# Designing a minibinder against a Rhizobium GntR family transcriptional regulator domain-containing protein

Target sequence: MLTSSSCSSLARRMLYKIHRVRCVDDIPVMHEWIWLACSRFPRLSLDVEQFPELLYVHLLEEYGVQISAVREEVHAECADAEDRKLLDIDGEQAAVLCVDAKAFDQANDLTIISKHRALSNGFKYVSEIR

Starting binder: MKRFVLRLKNGGKLYIVIKDDSIFLESSRPNYFFLELDEEEKEKIYSKVEEVFKKNGKVRVFFEGRLFLDLKKN

Structure prediction before any mutation:
Amino acid sequence: MLTSSSCSSLARRMLYKIHRVRCVDDIPVMHEWIWLACSRFPRLSLDVEQFPELLYVHLLEEYGVQISAVREEVHAECADAEDRKLLDIDGEQAAVLCVDAKAFDQANDLTIISKHRALSNGFKYVSEIR
Amino acid sequence: MKRFVLRLKNGGKLYIVIKDDSIFLESSRPNYFFLELDEEEKEKIYSKVEEVFKKNGKVRVFFEGRLFLDLKKN
């Protein structure tokens, strides 16, 4: 699904909204929504096939925008109908791992808002602090 | 700014971009898989960390925007 723009009270900006499915070896494993300020990234395509697979690298290389802090909130939910359709979930109850994130650039400006819902079967959210 | 690609045994790719004293990592797979690197794969990343640290006296490593490592000489 493609969304051209919307206004967000958090950012007070017109936003691109992208909804995409991410795959591992052609198997869908998560779907996500990504919001970005239209005015900061005028050359970004709203076509999901042209939207960069490597968003962080793309923002750094093409716009000089360095994401250097992320706030995440993690929770679990039962898979809903959209999850089941997009992630090919069959049968009994299934859980999805949900992450809501805000990403900030090198100047501490909110730059990316994202949400994703992922298969919990065989996949893990891993955090390592050293 | 330099860009490297590390092919992972789990089938994914880890993209490594070095800019100044910072290293930026991004996985071609969902980020759930990055931290499952084996020791050989970790050593390849640490080799680049050491190189940047030796050159600059400091290094910061970000995984998809998240600060993973921050080292400075005294």
């Amino acid at each position: 699904m493609l969304t051209s723009s919307s206004c967000s009270s958090l950012a007070r900006r017109m936003l691109y909204k992208i909804h995409r499915v991410r795959c591992v070896d052609d198997i869908p494993v998560m779907h996500e929504w990504i919001w970005l300020a239209c005015s900061r990234f005028p050359r970004l395509s709203l076509d999901v096939e042209q939207f960069p697979e490597l968003l962080y690298v793309h923002l750094l290389e093409e716009y000089g925008v360095q994401i250097s802090a992320v706030r995440e909130e993690v929770h679990a939910e039962c898979a809903d109908a959209e999850d089941r359709k997009l992630l090919d979930i069959d049968g009994e109850q299934a859980a999805v791992l949900c992450v809501d994130a805000k990403a900030f650039d090198q100047a501490n400006d909110l730059t990316i808002i994202s949400k994703h819902r992922a298969l919990s079967n065989g996949f893990k959210y891993v955090s390592e602090i050293r | 700014m330099k860009r490297f690609v590390l092919r992972l045994k789990n089938g994914g790719k880890l993209y490594i971009v070095i800019k100044d004293d910072s290293i930026f990592l991004e996985s071609s797979r969902p980020n759930y898989f990055f931290l499952e690197l084996d020791e050989e794969e970790k050593e390849k990343i640490y080799s680049k960390v050491e190189e940047v640290f030796k050159k600059n006296g400091k290094v910061r490593v970000f995984f998809e925007g998240r600060l993973f490592l921050d080292l400075k000489k005294n």

Every structure and binding effect described here is predicted by computation rather than measured.

## The strands and their connecting loops

Which direction does predicted binding move with lysine in place of the binder's Ser22, leucine in place of Phe62 and asparagine in place of Gly65? Sharply downward. In the starting design, Ser22 grazes target Gln66, Phe62 rests on target Ser68, and Gly65 shares a backbone hydrogen bond with target Ala69. The variant cannot be placed reliably. Glycine may permit a turn that larger residues strain, but no single replacement can be blamed.

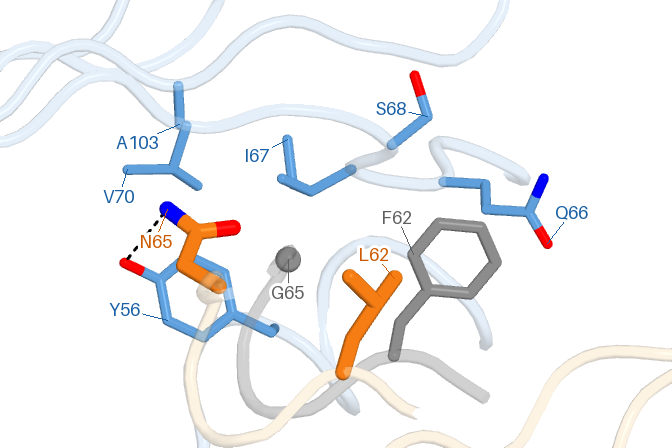
Asparagine for Gly65 and leucine for Phe62 near target Ser68 and Val70, with old side chains gray, new ones orange and target residues blue. Here and below, any dashes link polar atoms that lie close in one sampled model; the text follows the consensus of the predictions, so the two can differ.

Does predicted binding rise with asparagine in place of Ser22 and glutamine in place of Tyr46? No, it stays about flat. Either residue at strand position 22 only brushes target Gln66, and helix position 46 makes no lasting contact. The starting design remains the parent sequence, the best so far, on which each trial builds.

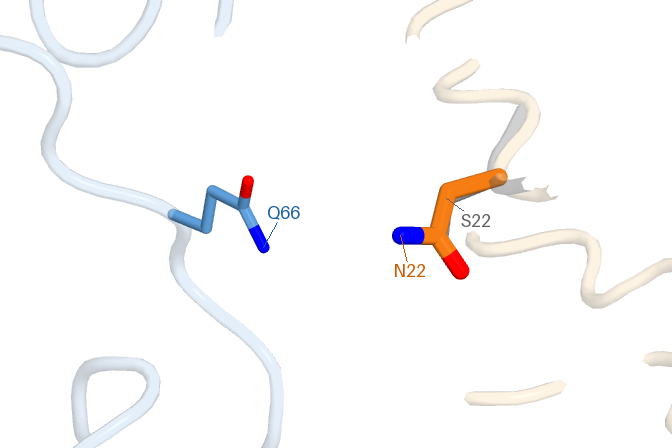
Asparagine for Ser22, beside target Gln66.

Would arginine in place of Glu26 and alanine in place of Phe62 be a predicted gain or loss? A large loss, with no dependable bound model. Glu26, on the third strand, hydrogen-bonds to the backbone of target Leu55, Tyr56 and Val57. A carboxylate suits the exposed amide groups at a helix's start, whereas arginine is a poor match. Alanine also removes the ring against target Ser68.

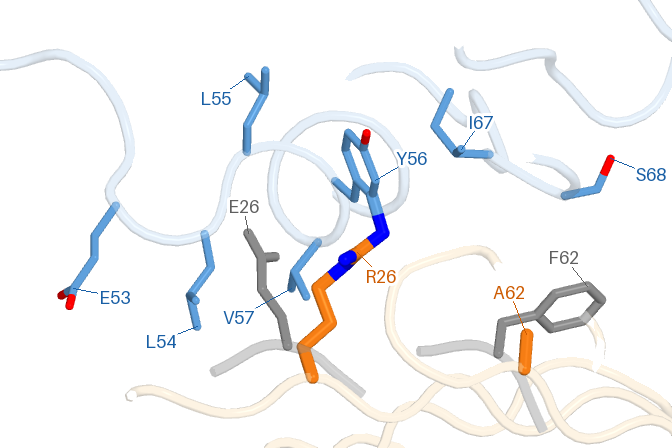
Arginine for Glu26 and alanine for Phe62, with target Leu55, Tyr56, Val57 and Ser68.

Where does modelling put leucine in place of Asn31 and arginine in place of Phe33, relative to the parent sequence? Above it, and both are carried forward. Loop position 33 gives up target Val24 and Phe123, while the previously unengaged position 31 picks up the latter. Leucine may be better placed to cover this hydrophobic patch.

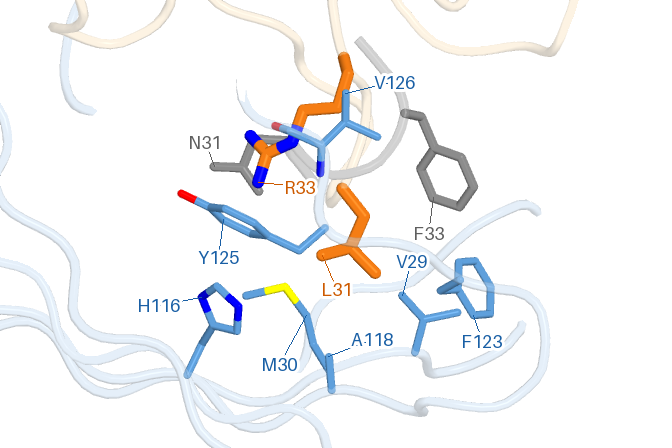
Arginine for Phe33 and leucine for Asn31, with target Met30, Phe123 and Tyr125.

## Around the salt bridges

Which way does modelled binding move with arginine in place of Met1, aspartate in place of Ser28, and leucine in place of both Arg33 and Arg66? Far downward, leaving no trustworthy complex. In the parent sequence, Met1 lies against target Leu60 and Glu61, Ser28's backbone bonds to target Arg22, and Arg33 is free. Leucine cannot reproduce Arg66's salt bridge with target Glu72, one possible cost among several.

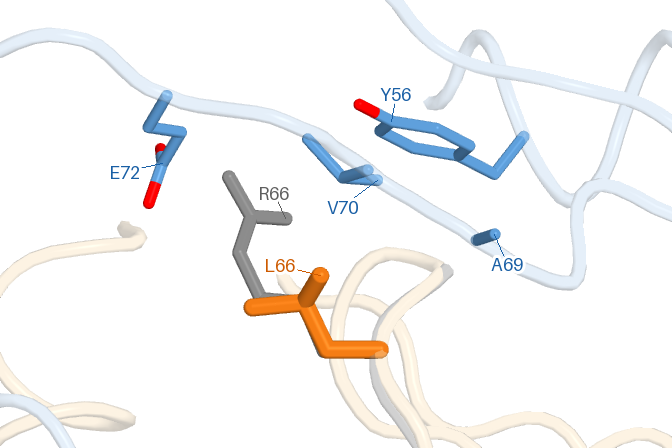
Leucine for Arg66, overlaid on the parent's pose near target Val70 and Glu72.

Is binding predicted to rise with histidine in place of Arg3, lysine in place of Arg66 and tyrosine in place of Phe68? No, it falls. His3 hydrogen-bonds to target Glu61 but loses the salt bridge. Lys66 keeps its bridge to target Glu72 and adds a hydrogen bond to target Tyr125, while position 68 stays marginal. The missing charge at position 3 is a plausible cause.

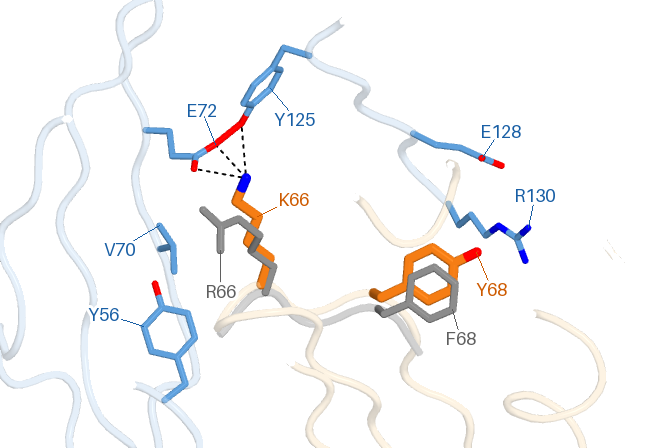
Lysine for Arg66 and tyrosine for Phe68, with target Glu72, Tyr125 and Arg130.

Should we expect a gain or a loss from leucine in place of Lys19, asparagine in place of Ser28 and tryptophan in place of Phe68? A large predicted loss. The new side chains hardly engage the target, and the backbone bond to target Arg22 passes from position 28 to Ser27. Arg33 gains target Glu72 and Tyr125, but Met1, Gly65 and Arg66 lose target Leu60, Ala69 and Val70 respectively, suggesting a shifted binder.

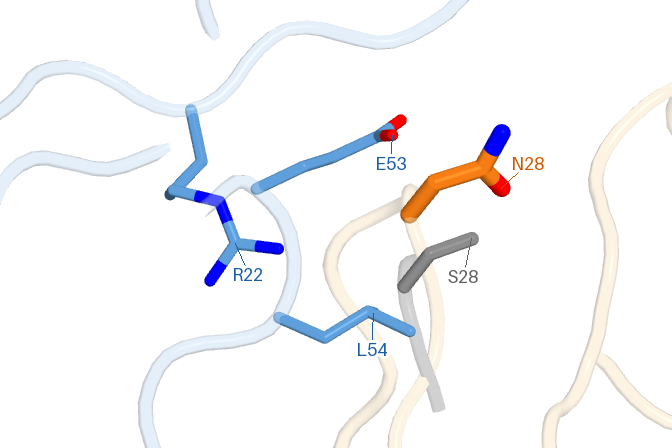
Asparagine for Ser28, near target Arg22, Glu53 and Leu54.

## Glu26 and the loop that follows

Where does glutamine in place of Glu26, with leucine in place of Ser28 and lysine in place of Glu64, land in the predictions? Far below the parent sequence, with its placement uncertain. Glutamine keeps glutamate's shape without the charge that probably suits the target helix. The other replacements may also disturb contacts with target Arg22 and Tyr56.

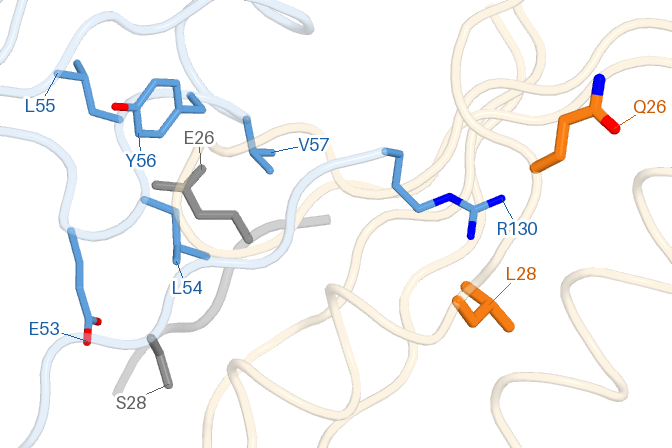
Glutamine for Glu26 and leucine for Ser28, overlaid on the parent's pose near target Glu53 through Val57.

Which direction does computed binding take with lysine in place of Arg3 and tryptophan in place of Pro30? Downward. Lys3 preserves the salt bridge to target Glu61. Trp30 retains target Val29 and Met30, reaches target His116 and bonds to the backbone of target Cys23, but loses proline's packing against target Arg22 and Val24. Compact, rigid proline may fit this loop better.

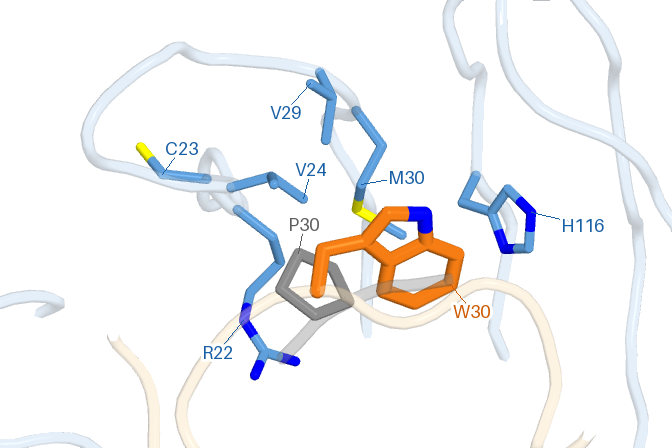
Tryptophan for Pro30, among target Cys23, Val29, Met30 and His116.

Does modelled binding rise with lysine in place of Glu26, proline in place of Ser28 and methionine in place of Leu31? No, it falls steeply. No reliable complex emerges, so the fate of the contacts with target Arg22 and Phe123 is unclear. Reversing the charge at the start of the target helix probably hurts, and proline may distort the loop.

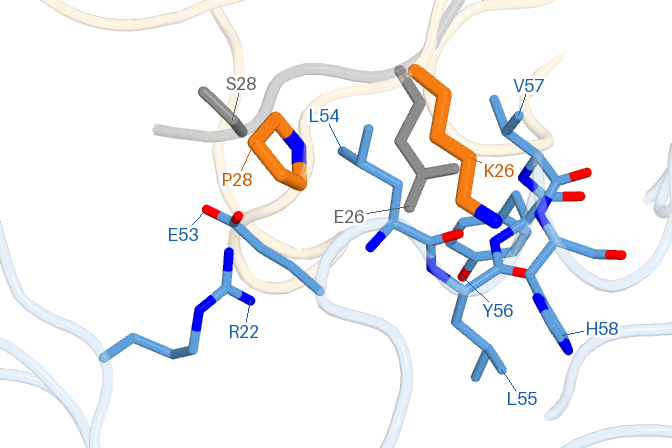
Lysine for Glu26 and proline for Ser28, overlaid on the parent's pose near target Arg22, Leu55 and Tyr56.

Would arginine in place of Lys19, threonine in place of Ser28 and asparagine in place of Glu36 be a computed gain or loss? A gain, and all three join the parent sequence. Arg19 settles against target Leu60, which lysine only skimmed. Thr28 trades the bond to target Arg22 for packing against target Glu53, and position 36 gains a hydrogen bond to the backbone of target Lys124. Arg33 also pairs with target Glu72, while Met1 and Val17 release target Leu60. The credit cannot be divided.

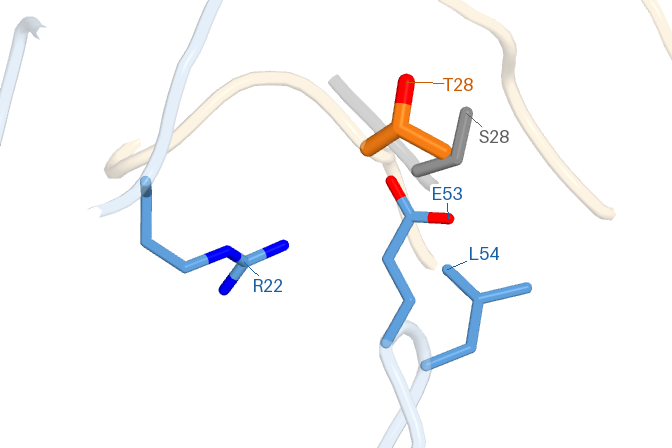
Threonine for Ser28, near target Arg22, Glu53 and Leu54.

## Both sides of target Tyr56

Where is binding predicted to land with leucine in place of Glu64, glutamate in place of Leu67 and tyrosine in place of Phe68? Far below the parent sequence. Position 64 still meets target Tyr56, and strand positions 67 and 68 remain unengaged. Elsewhere, Leu31 loses target His116, and Leu35 loses target Ser127 and Glu128. Contacts at the replaced positions do not explain the drop.

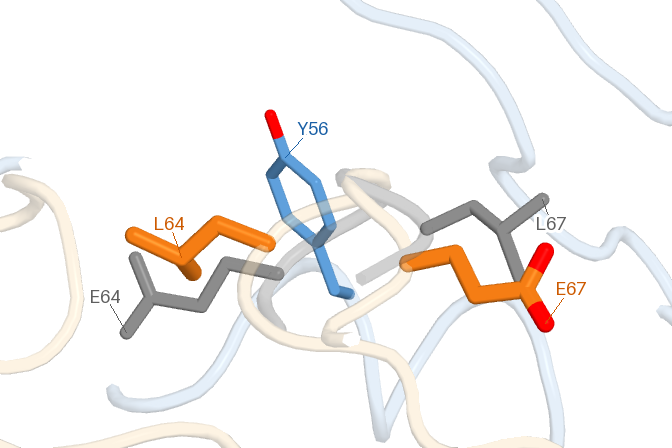
Leucine for Glu64 and glutamate for Leu67, with target Tyr56.

Which way does predicted binding go with histidine in place of Arg19, phenylalanine in place of Glu26, and tyrosine in place of both Thr28 and Arg33? Steeply downward, without a convincing bound arrangement. Phenylalanine cannot make Glu26's hydrogen bonds, and the other rings put contacts with target Leu60, Glu53 and Glu72 at risk.

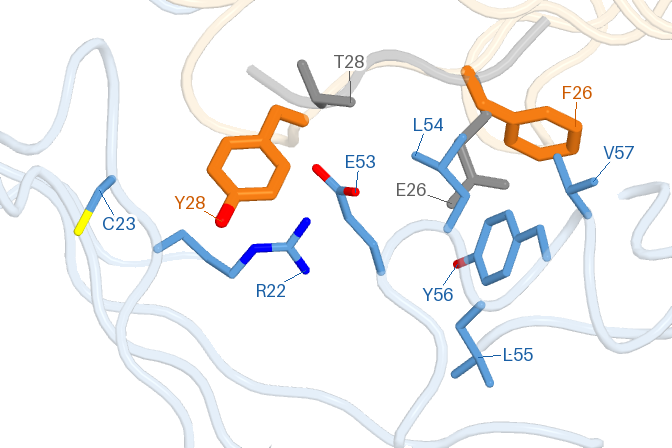
Phenylalanine for Glu26 and tyrosine for Thr28, near target Glu53 through Val57.

Does computed binding rise with valine in place of Tyr15, leucine in place of Tyr32, glutamate in place of Leu35 and lysine in place of Arg66? Yes, it rises, and all four are kept. Val15 still touches target Leu54, position 32 stays free, and Glu35 holds target Val126 and Glu128 but drops target Ser127. Lys66 retains the salt bridge to target Glu72 as Arg33 loses its own, and Thr28 gains target Leu54. These mixed changes offer no clear explanation.

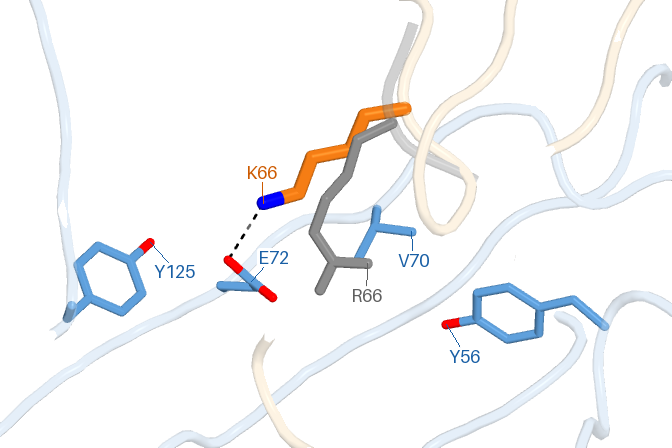
Lysine for Arg66, beside target Val70 and Glu72.

Is a gain or a loss predicted for proline in place of Arg7, serine in place of Asp38 and phenylalanine in place of Glu64? A loss. Phe64 lies against target Tyr56, which glutamate only grazes, and Leu31 gains target His116 and Ala118. Positions 7 and 38 stay off the interface. The contacts leave the loss unexplained, though proline could disrupt the binder's first strand.

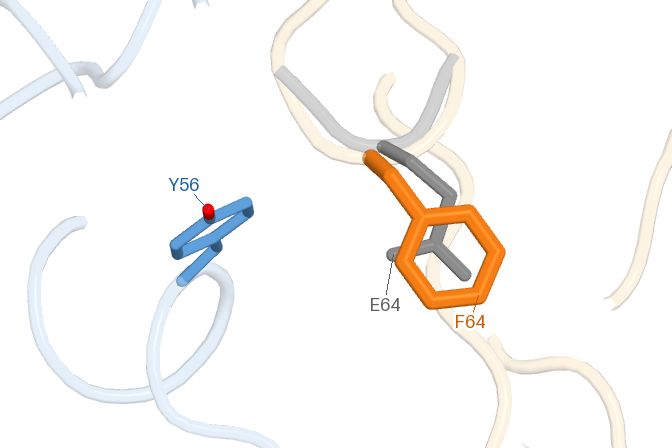
Phenylalanine for Glu64, beside target Tyr56.

## The hydrophobic patches

Where does the model place isoleucine in place of both Met1 and Leu31, with tyrosine in place of Phe24? Below the parent sequence. Position 1 stays peripheral, and Tyr24 adds a hydrogen bond to target Gln66. Ile31 keeps target Val99 and exchanges target Met30 for target Leu97, His116 and Tyr125. The cause is unclear, but added contacts evidently need not improve a prediction.

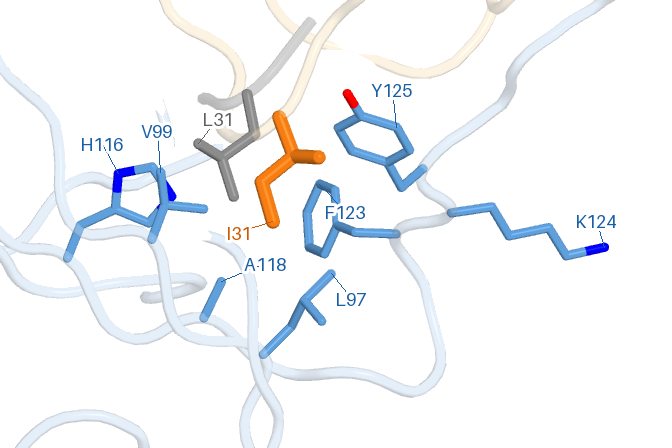
Isoleucine for Leu31, among target Leu97, Val99, His116 and Tyr125.

## The whole interface

The best design, predicted to bind far better than the start, is: MKRFVLRLKNGGKLVIVIRDDSIFLESTRPLLRFENLDEEEKEKIYSKVEEVFKKNGKVRVFFEGKLFLDLKKN

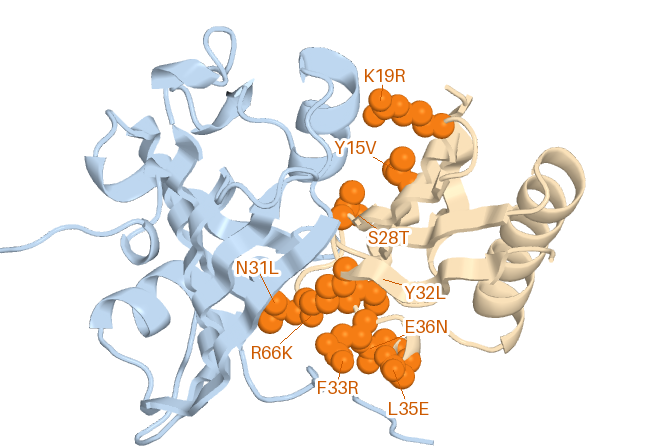
The final complex, with the target pale blue, the binder pale orange and side chains that differ from the start as orange spheres.

The predictions favor glutamate at binder position 26, facing the backbone of target Leu55 through Val57. Every variant lacking it fares far worse, though it is never replaced alone. They also favor positive side chains at positions 3 and 66, opposite target Glu61 and Glu72.

Around these anchors, the best model sets Val15, Val17, Arg19 and Phe24 against the hydrophobic surface of target Leu54, Val57 and Leu60, with Phe62 and Gly65 along target Ser68 and Ala69. Its long loop uses compact Thr28 and Pro30, hydrophobic Leu31, and polar Arg33 and Asn36, the last two hydrogen-bonding along target Lys124 through Val126.

The predictions argue against removing the anchoring charges and, more tentatively because replacements come in groups, against bulky residues at positions 28 and 30 or proline within a strand.